# Side-chain substitutions in a minibinder against guanylate kinase

The site on this Verrucomicrobiota guanylate kinase posed a mixed chemical problem: a strand with backbone groups available for hydrogen bonding lay among hydrophobic and charged side chains. A binder had to cover the nonpolar surface without leaving polar groups buried and unpaired. All structures and binding outcomes described here were computed, and none was measured.

Target sequence: MKEPNSIGDKGRLLIVSGPAGSGKTTVCNRLLEVSPKLERVITATTRAPRGDERDGLDYYFLNAADFEERIGRDAFYEYARVHGNHYGTLKSEVQEKLLSGMDLLLNIDVQGAASFRQTADQDPLLKGRIATVFIMPPSREELEKRLRGRGTDTEDEVRRRLHVAEEEMKQAPLYDYILMSADKDADFHQLLAIYQSEGKRDRPSNPSGRPNTSA

Starting binder, 71 residues: MPKFSLVIPKPDRGPQYFSKEDQKEIKDLLKFFADKGQIDLQVEFIIALQKMKNVEKILEKFKEIKKKLEQ

Co-folded model of the target and the binder:
Amino acid sequence: MKEPNSIGDKGRLLIVSGPAGSGKTTVCNRLLEVSPKLERVITATTRAPRGDERDGLDYYFLNAADFEERIGRDAFYEYARVHGNHYGTLKSEVQEKLLSGMDLLLNIDVQGAASFRQTADQDPLLKGRIATVFIMPPSREELEKRLRGRGTDTEDEVRRRLHVAEEEMKQAPLYDYILMSADKDADFHQLLAIYQSEGKRDRPSNPSGRPNTSA
Amino acid sequence: MPKFSLVIPKPDRGPQYFSKEDQKEIKDLLKFFADKGQIDLQVEFIIALQKMKNVEKILEKFKEIKKKLEQ
Repeated sequence: MKEPNSIGDKGRLLIVSGPAGSGKTTVCNRLLEVSPKLERVITATTRAPRGDERDGLDYYFLNAADFEERIGRDAFYEYARVHGNHYGTLKSEVQEKLLSGMDLLLNIDVQGAASFRQTADQDPLLKGRIATVFIMPPSREELEKRLRGRGTDTEDEVRRRLHVAEEEMKQAPLYDYILMSADKDADFHQLLAIYQSEGKRDRPSNPSGRPNTSA
Repeated sequence: MPKFSLVIPKPDRGPQYFSKEDQKEIKDLLKFFADKGQIDLQVEFIIALQKMKNVEKILEKFKEIKKKLEQ
């Protein structure tokens, strides 16, 4: 049996960005594993499902016409075209789940975060309920080391990825939190602390709570 | 050598090791160094801030570095 939500039980959205090699995916997955109220945002895409991917679990798989129709009625907080396919974050996905009391985790790049931030500024539901975290690599050398992790990339590929990462790091000051990465375990504990701290932001204390009118 | 994550919140966020003015200055300096492609200075600045001692002197040092880069 579901308990009814009380006033102020709306969920919160945590947006995490960071360059490739920042370890954000691993840290985000660990956060999801230990946070019972936190769910990953399910994004929409026009690409076909791969392998065992399932609609409504991995993505909302839309055809191109459905996606374009949603663009036309302003249904996305952010969207982008990648390699001939669209990806986007539906307003309904975020709004319905936050209103149900679920916390949400969105792992997106800096362009998606910027578009989302601009669009969400006009959304009364999201005001005061979004927190953004940028995971900053600790050095150029460490970033490069992490980008070479597979050992199969060419020097040109590594150089290109490093340039992209440096451009992304220019966006870090726009985020609510900058997490300077050390290792995956330390980073996870810091991300967990951020999430827990954000969950406490708008809770009334007894001194500021509703007065007792019976006296 | 052990590594330590550092979180730098905006002035209106989270537990505060820094005043709201200091957080704004920290973010402005990080943005300046990023815009100049000075990633190593960003990291050096954040490492200095991890010590959480004499933030005013740390800010003074890195403001002076910014001023020299503007010349």

Initially, the binder's N-terminal loop paired with the backbone of target Asp176, Ile178 and Met180, while two binder helices covered the adjoining surface.

## Round 1: Gln16 to Phe, Val43 to Ile

Predicted affinity after these substitutions stood above that of the starting design, and both were kept. Gln16 had lacked a stable partner, whereas Phe16 lay against target Tyr177, Ala193 and Ile194. Position 43 exchanged target Pro138 for Arg140 and Met169. Either substitution could have helped by burying more nonpolar surface.

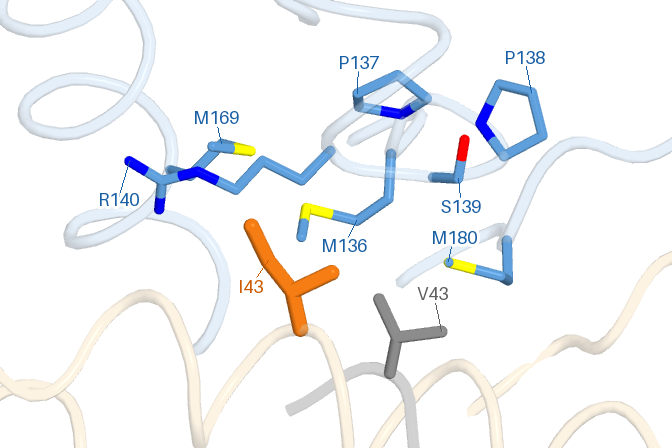
Val43 to Ile, with the old side chain gray, the new one orange and target residues, including Pro138, Arg140 and Met169, blue. Here and below, any dashes link polar atoms that lie close in one sampled model; the text goes by what most predictions agree on, which may be fewer bonds.

## Round 2: Lys10 to Ser

The predicted outcome was a gain of affinity, and Ser10 was retained. Serine preserved the backbone pairing with target Asp176 but gave up lysine's salt bridge to it and contacts with Leu174 and Tyr175. A small residue may have let the loop settle better, since binder Ser5 regained a hydrogen bond to the backbone of target Asp187.

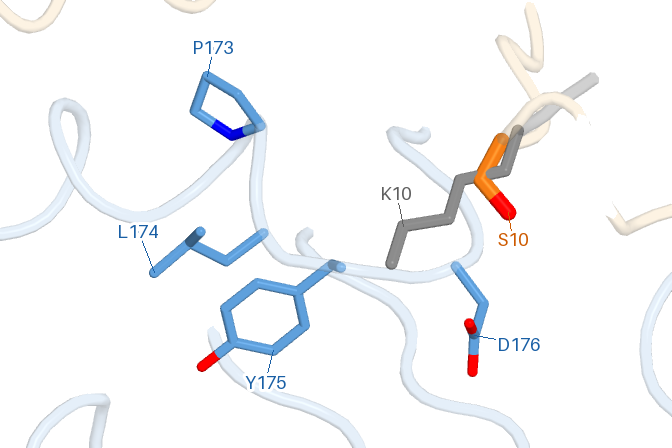
Lys10 to Ser beside target Leu174, Tyr175 and Asp176.

## Round 3: Pro2 to Trp, Pro9 to Thr

The modelled consequence for complex formation was a loss, and the pair was discarded. Trp2 only grazed the target. Thr9 replaced proline's packing on target Tyr177 with hydrogen bonds to Ile178 and Gln190, while binder Ser10 and Ala34 lost packing contacts. The new bonds apparently did not compensate.

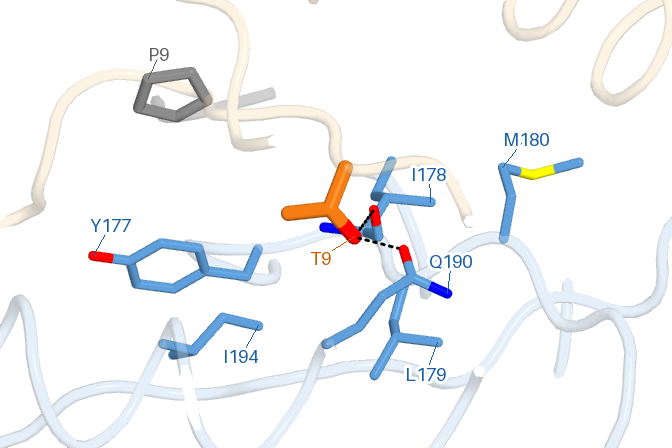
Pro9 to Thr near target Tyr177, Ile178 and Gln190, with the old binder laid onto the new pose.

## Round 4: Ile8 to Glu, Phe16 to Tyr, Gln42 to Glu

These substitutions severely compromised predicted affinity and were dropped. The variant could not be placed reliably on the target. Ile8 had paired with target Ile178, Phe16 had covered Ala193 and Ile194, and Gln42 had skirted Met136, Met169 and Pro173. Added charge or polarity plausibly suited these nonpolar surroundings poorly.

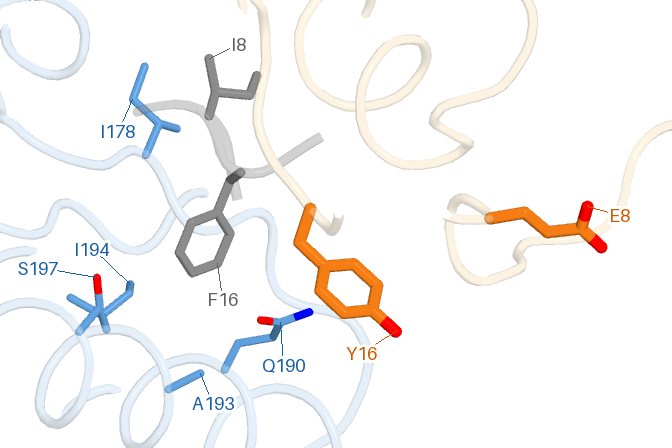
Phe16 to Tyr and Ile8 to Glu, laid onto the earlier pose, near target Ile178, Ala193 and Ile194.

## Round 5: Pro11 to Leu

Benchmarked against the best design so far, this variant ranked far lower for predicted binding and was rejected. Neither residue contacted the target steadily, but binder Lys27 lost its hydrogen bonds to the backbone of target Pro173 and Tyr175. Proline's ring may have acted indirectly, by restraining the loop.

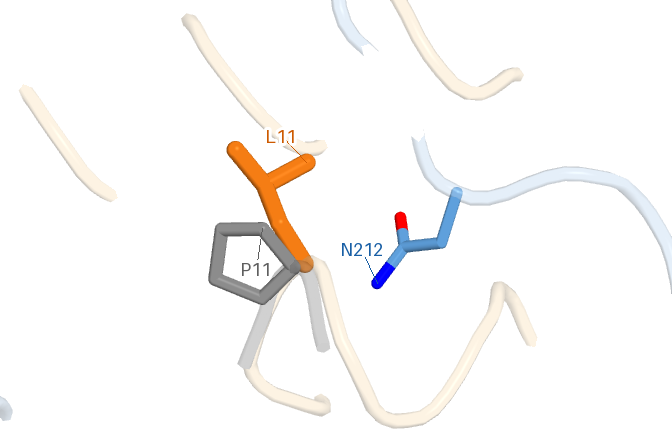
Pro11 to Leu with target Asn212.

## Round 6: Pro9 to Ile, Arg13 to Glu, Lys27 to Glu

This set brought a large predicted regression and was not kept. In a different pose, Ile9 reached target Gln190 and Ile194 as well as Tyr177. However, Glu13 lost all of arginine's contacts, including salt bridges to target Asp176 and Glu198, and Glu27 lacked lysine's hydrogen bonds. Placing an acid where two target acids had met a base was a likely contributor.

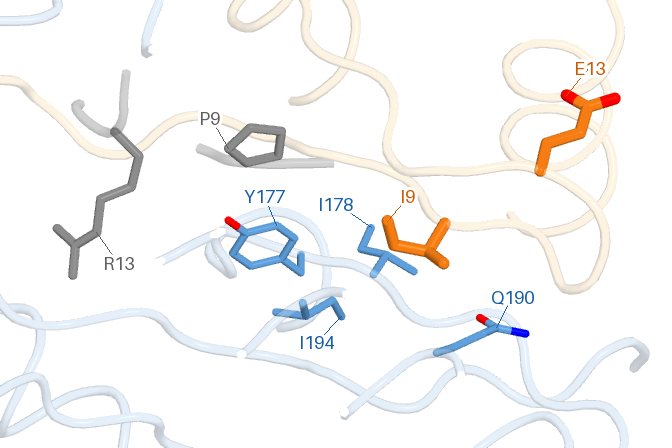
Arg13 to Glu and Pro9 to Ile with target Tyr177, Gln190 and Ile194, the old binder laid onto the new pose.

## Round 7: Ile8 to Tyr, Lys27 to Tyr, Asp40 to Gln

Computed affinity fell far below that of the best design so far, which remained in place. No dependable pose emerged. Neutral Gln40 could not reproduce aspartate's salt bridge with target Arg140, and the tyrosines may have crowded former hydrogen-bonding sites at target Ile178, Pro173 and Tyr175.

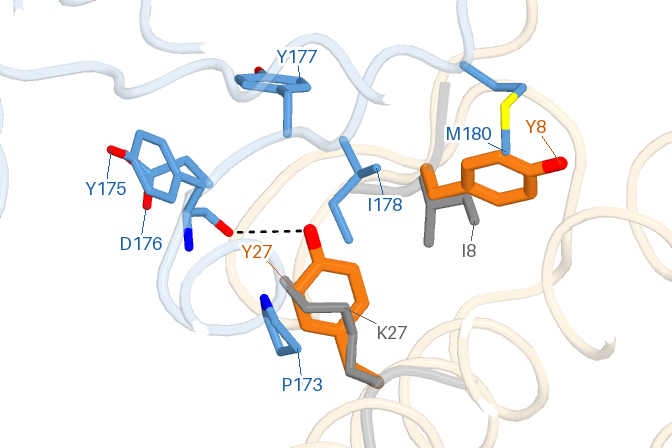
Lys27 to Tyr and Ile8 to Tyr near target Pro173, Tyr175 and Ile178.

## Round 8: Pro11 to Leu, Asp12 to Asn

The prediction was a large loss of affinity, and neither substitution was adopted. Asn12 removed a negative charge that had sat near target Asp176, but the complex was too uncertain to interpret. Leu11 had already fared badly alone and could have accounted for the loss.

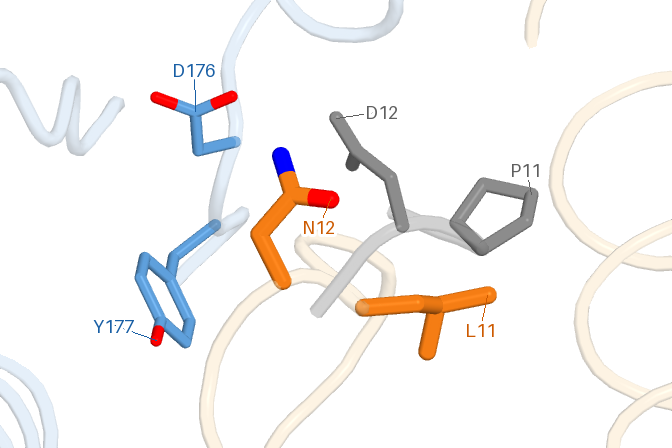
Asp12 to Asn and Pro11 to Leu, laid onto the earlier pose, near target Asp176 and Tyr177.

## Round 9: Leu6 to Asn, Arg13 to Lys, Ile47 to Glu

Modelled complex formation suffered greatly, and the variant was set aside without a trustworthy pose. Lysine kept the charge but perhaps could not span target Ile130, Asp176 and Glu198 as arginine's broader guanidinium group had. Hydrophobic side chains near target Met180 and Pro138 were also removed, so the cause remained unresolved.

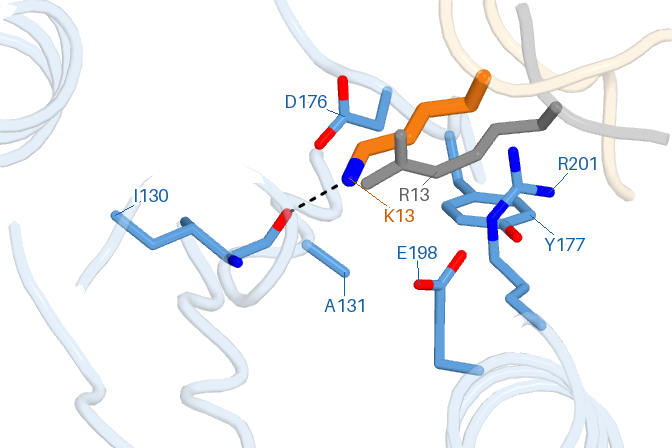
Arg13 to Lys among target Ile130, Asp176, Tyr177 and Glu198.

## Round 10: Lys3 to Phe, Ile46 to Ala

The pair weakened predicted affinity and was discarded. Phe3 rested on target Ala182, which lysine had only brushed. Ala46 kept contact with target Met180 but no longer reached Met136, suggesting that this methionine surface preferred a larger partner.

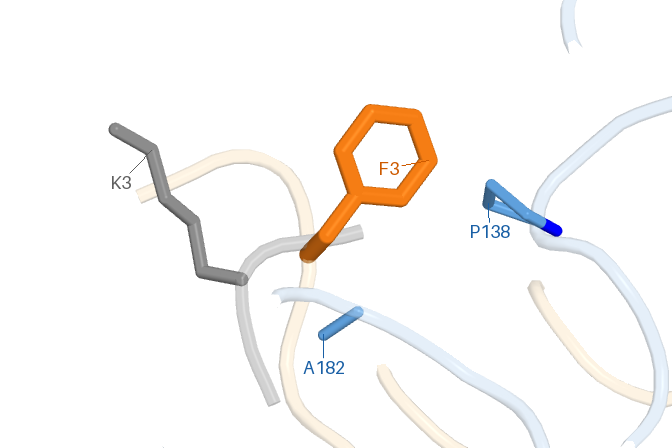
Lys3 to Phe with target Pro138 and Ala182.

## Round 11: Lys20 to Glu

Compared with the best design so far, this variant ranked lower for predicted binding, so Lys20 stayed. Neither side chain engaged the target consistently, and the contacts did not explain the result.

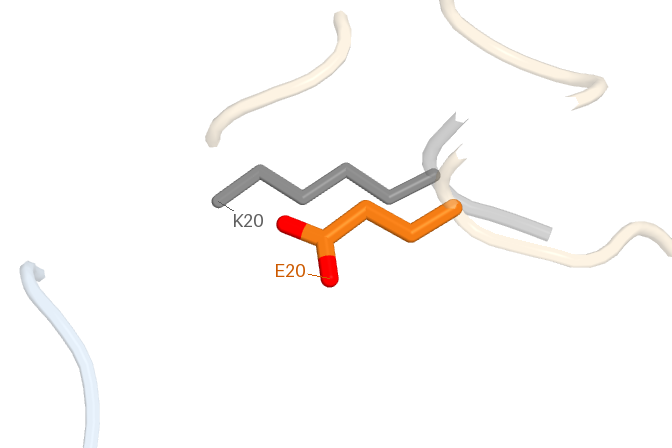
Lys20 to Glu, with no target residue close enough to draw.

## Round 12: Val7 to Gly, Asp22 to Gln, Gln42 to Met

These substitutions gave a predicted improvement and were carried forward. The pose shifted: Val7 had packed against target Tyr177, Gln190 and Ile194, whereas Gly7 paired with the backbone of Asp176 and Ile178. Met42 turned a glancing contact with target Pro173 into packing, and position 22 still had no steady partner. Loop flexibility and closer helix packing may have outweighed the release of binder Ser5 from target Ala186 and Asp187.

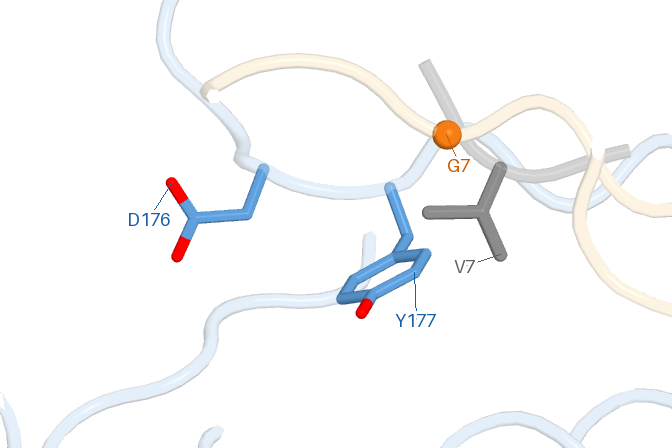
Val7 to Gly beside target Asp176 and Tyr177, with the old binder laid onto the new pose.

## Round 13: Pro9 to Val, Asp12 to Asn

Expected affinity rose above that of the best design so far, and both substitutions were kept. The pose shifted again. Pro9 had lain against target Leu179 and Gln190, while Val9, which has the backbone NH that proline lacks, paired with Ile178. Position 12, previously unengaged, now hydrogen-bonded to the backbone of target Pro173, Leu174 and Tyr175. Both probably helped satisfy the target's backbone, although their contributions were not separated.

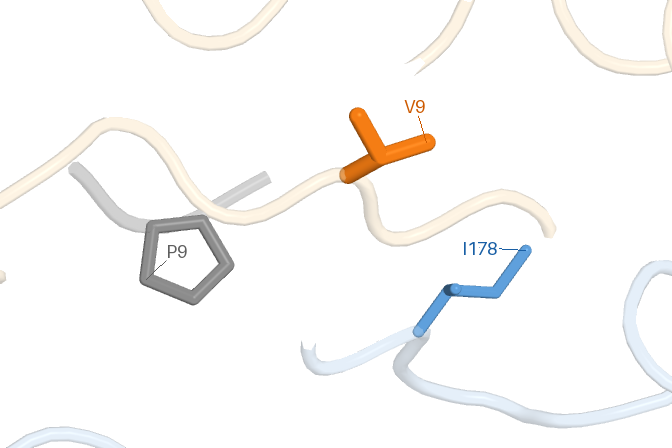
Pro9 to Val beside target Ile178, with the old binder laid onto the new pose.

## Round 14: Pro11 to Leu, Ile47 to Ala

The computed result was a loss of affinity, and the pair was rejected. Pro11 by now touched target Pro173 and Ile178. Leucine kept those contacts and added backbone pairing with Asp176, but binder Asn12 lost its bond to Pro173. Ala47 scarcely reached target Met180, which isoleucine had covered. Either loss might have been responsible.

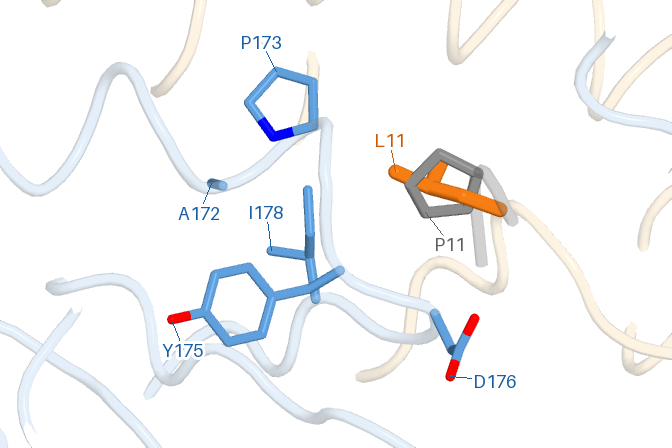
Pro11 to Leu near target Pro173, Asp176 and Ile178.

## Round 15: Pro11 to Leu, Glu56 to Asp

These substitutions reduced predicted affinity and were dropped. Position 56 made no lasting target contact in either form. Leu11 again paired with target Asp176, but binder Asn12 lost its bonds to Pro173, Leu174 and Tyr175, consistent with proline shaping the loop for its neighbours.

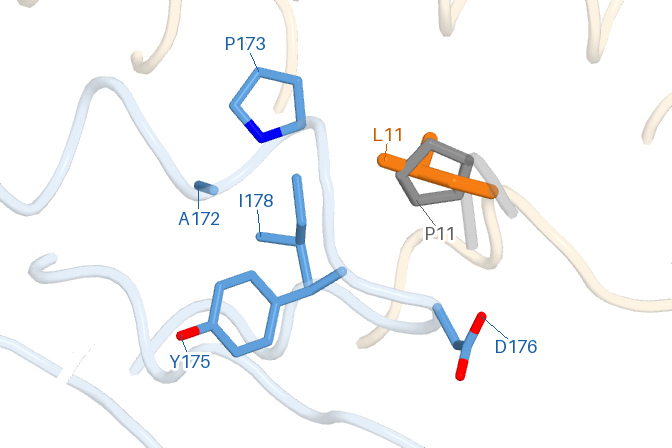
Pro11 to Leu with target Pro173, Tyr175, Asp176 and Ile178.

## The resulting design and the target's preferences

The design from round 13 was the best overall, with predicted binding far better than at the start and a confidently modelled interface. It carried Gly7, Val9, Ser10, Asn12, Phe16, Gln22, Met42 and Ile43.

Final sequence: MPKFSLGIVSPNRGPFYFSKEQQKEIKDLLKFFADKGQIDLMIEFIIALQKMKNVEKILEKFKEIKKKLEQ

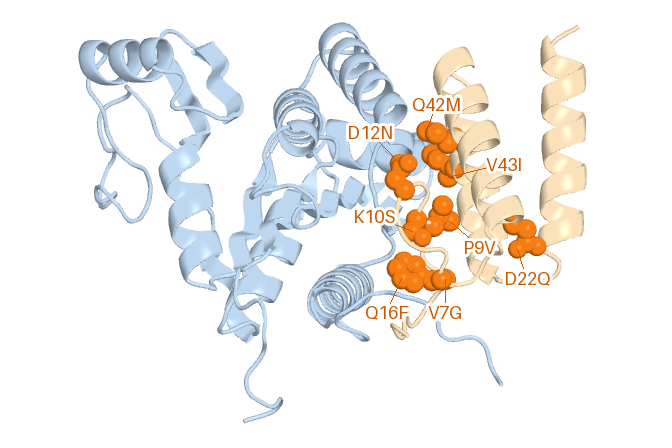
The final complex, with the target pale blue, the binder pale orange and side chains that differ from the start as orange spheres.

The predictions favored a binder loop that satisfied the target's backbone, with Val9 pairing with target Ile178 and a neutral amide at position 12 bonding to target residues 173 to 175. Small residues at positions 7 and 10 and proline at 11 accompanied this arrangement. Binder Arg13 complemented target Asp176 and Glu198, and binder Asp40 complemented Arg140. Hydrophobic side chains were favored at positions 8 and 16, around target Tyr177, and at 42, 43, 46 and 47, across target Pro173 and the methionine surface.

The predictions disfavored leucine at position 11 in every setting tried, and glutamate at 20. Variants that replaced Arg13 or Lys27, put acids beside nonpolar patches, or trimmed Ile46 or Ile47 to alanine also fared worse, although that evidence came only from combined substitutions.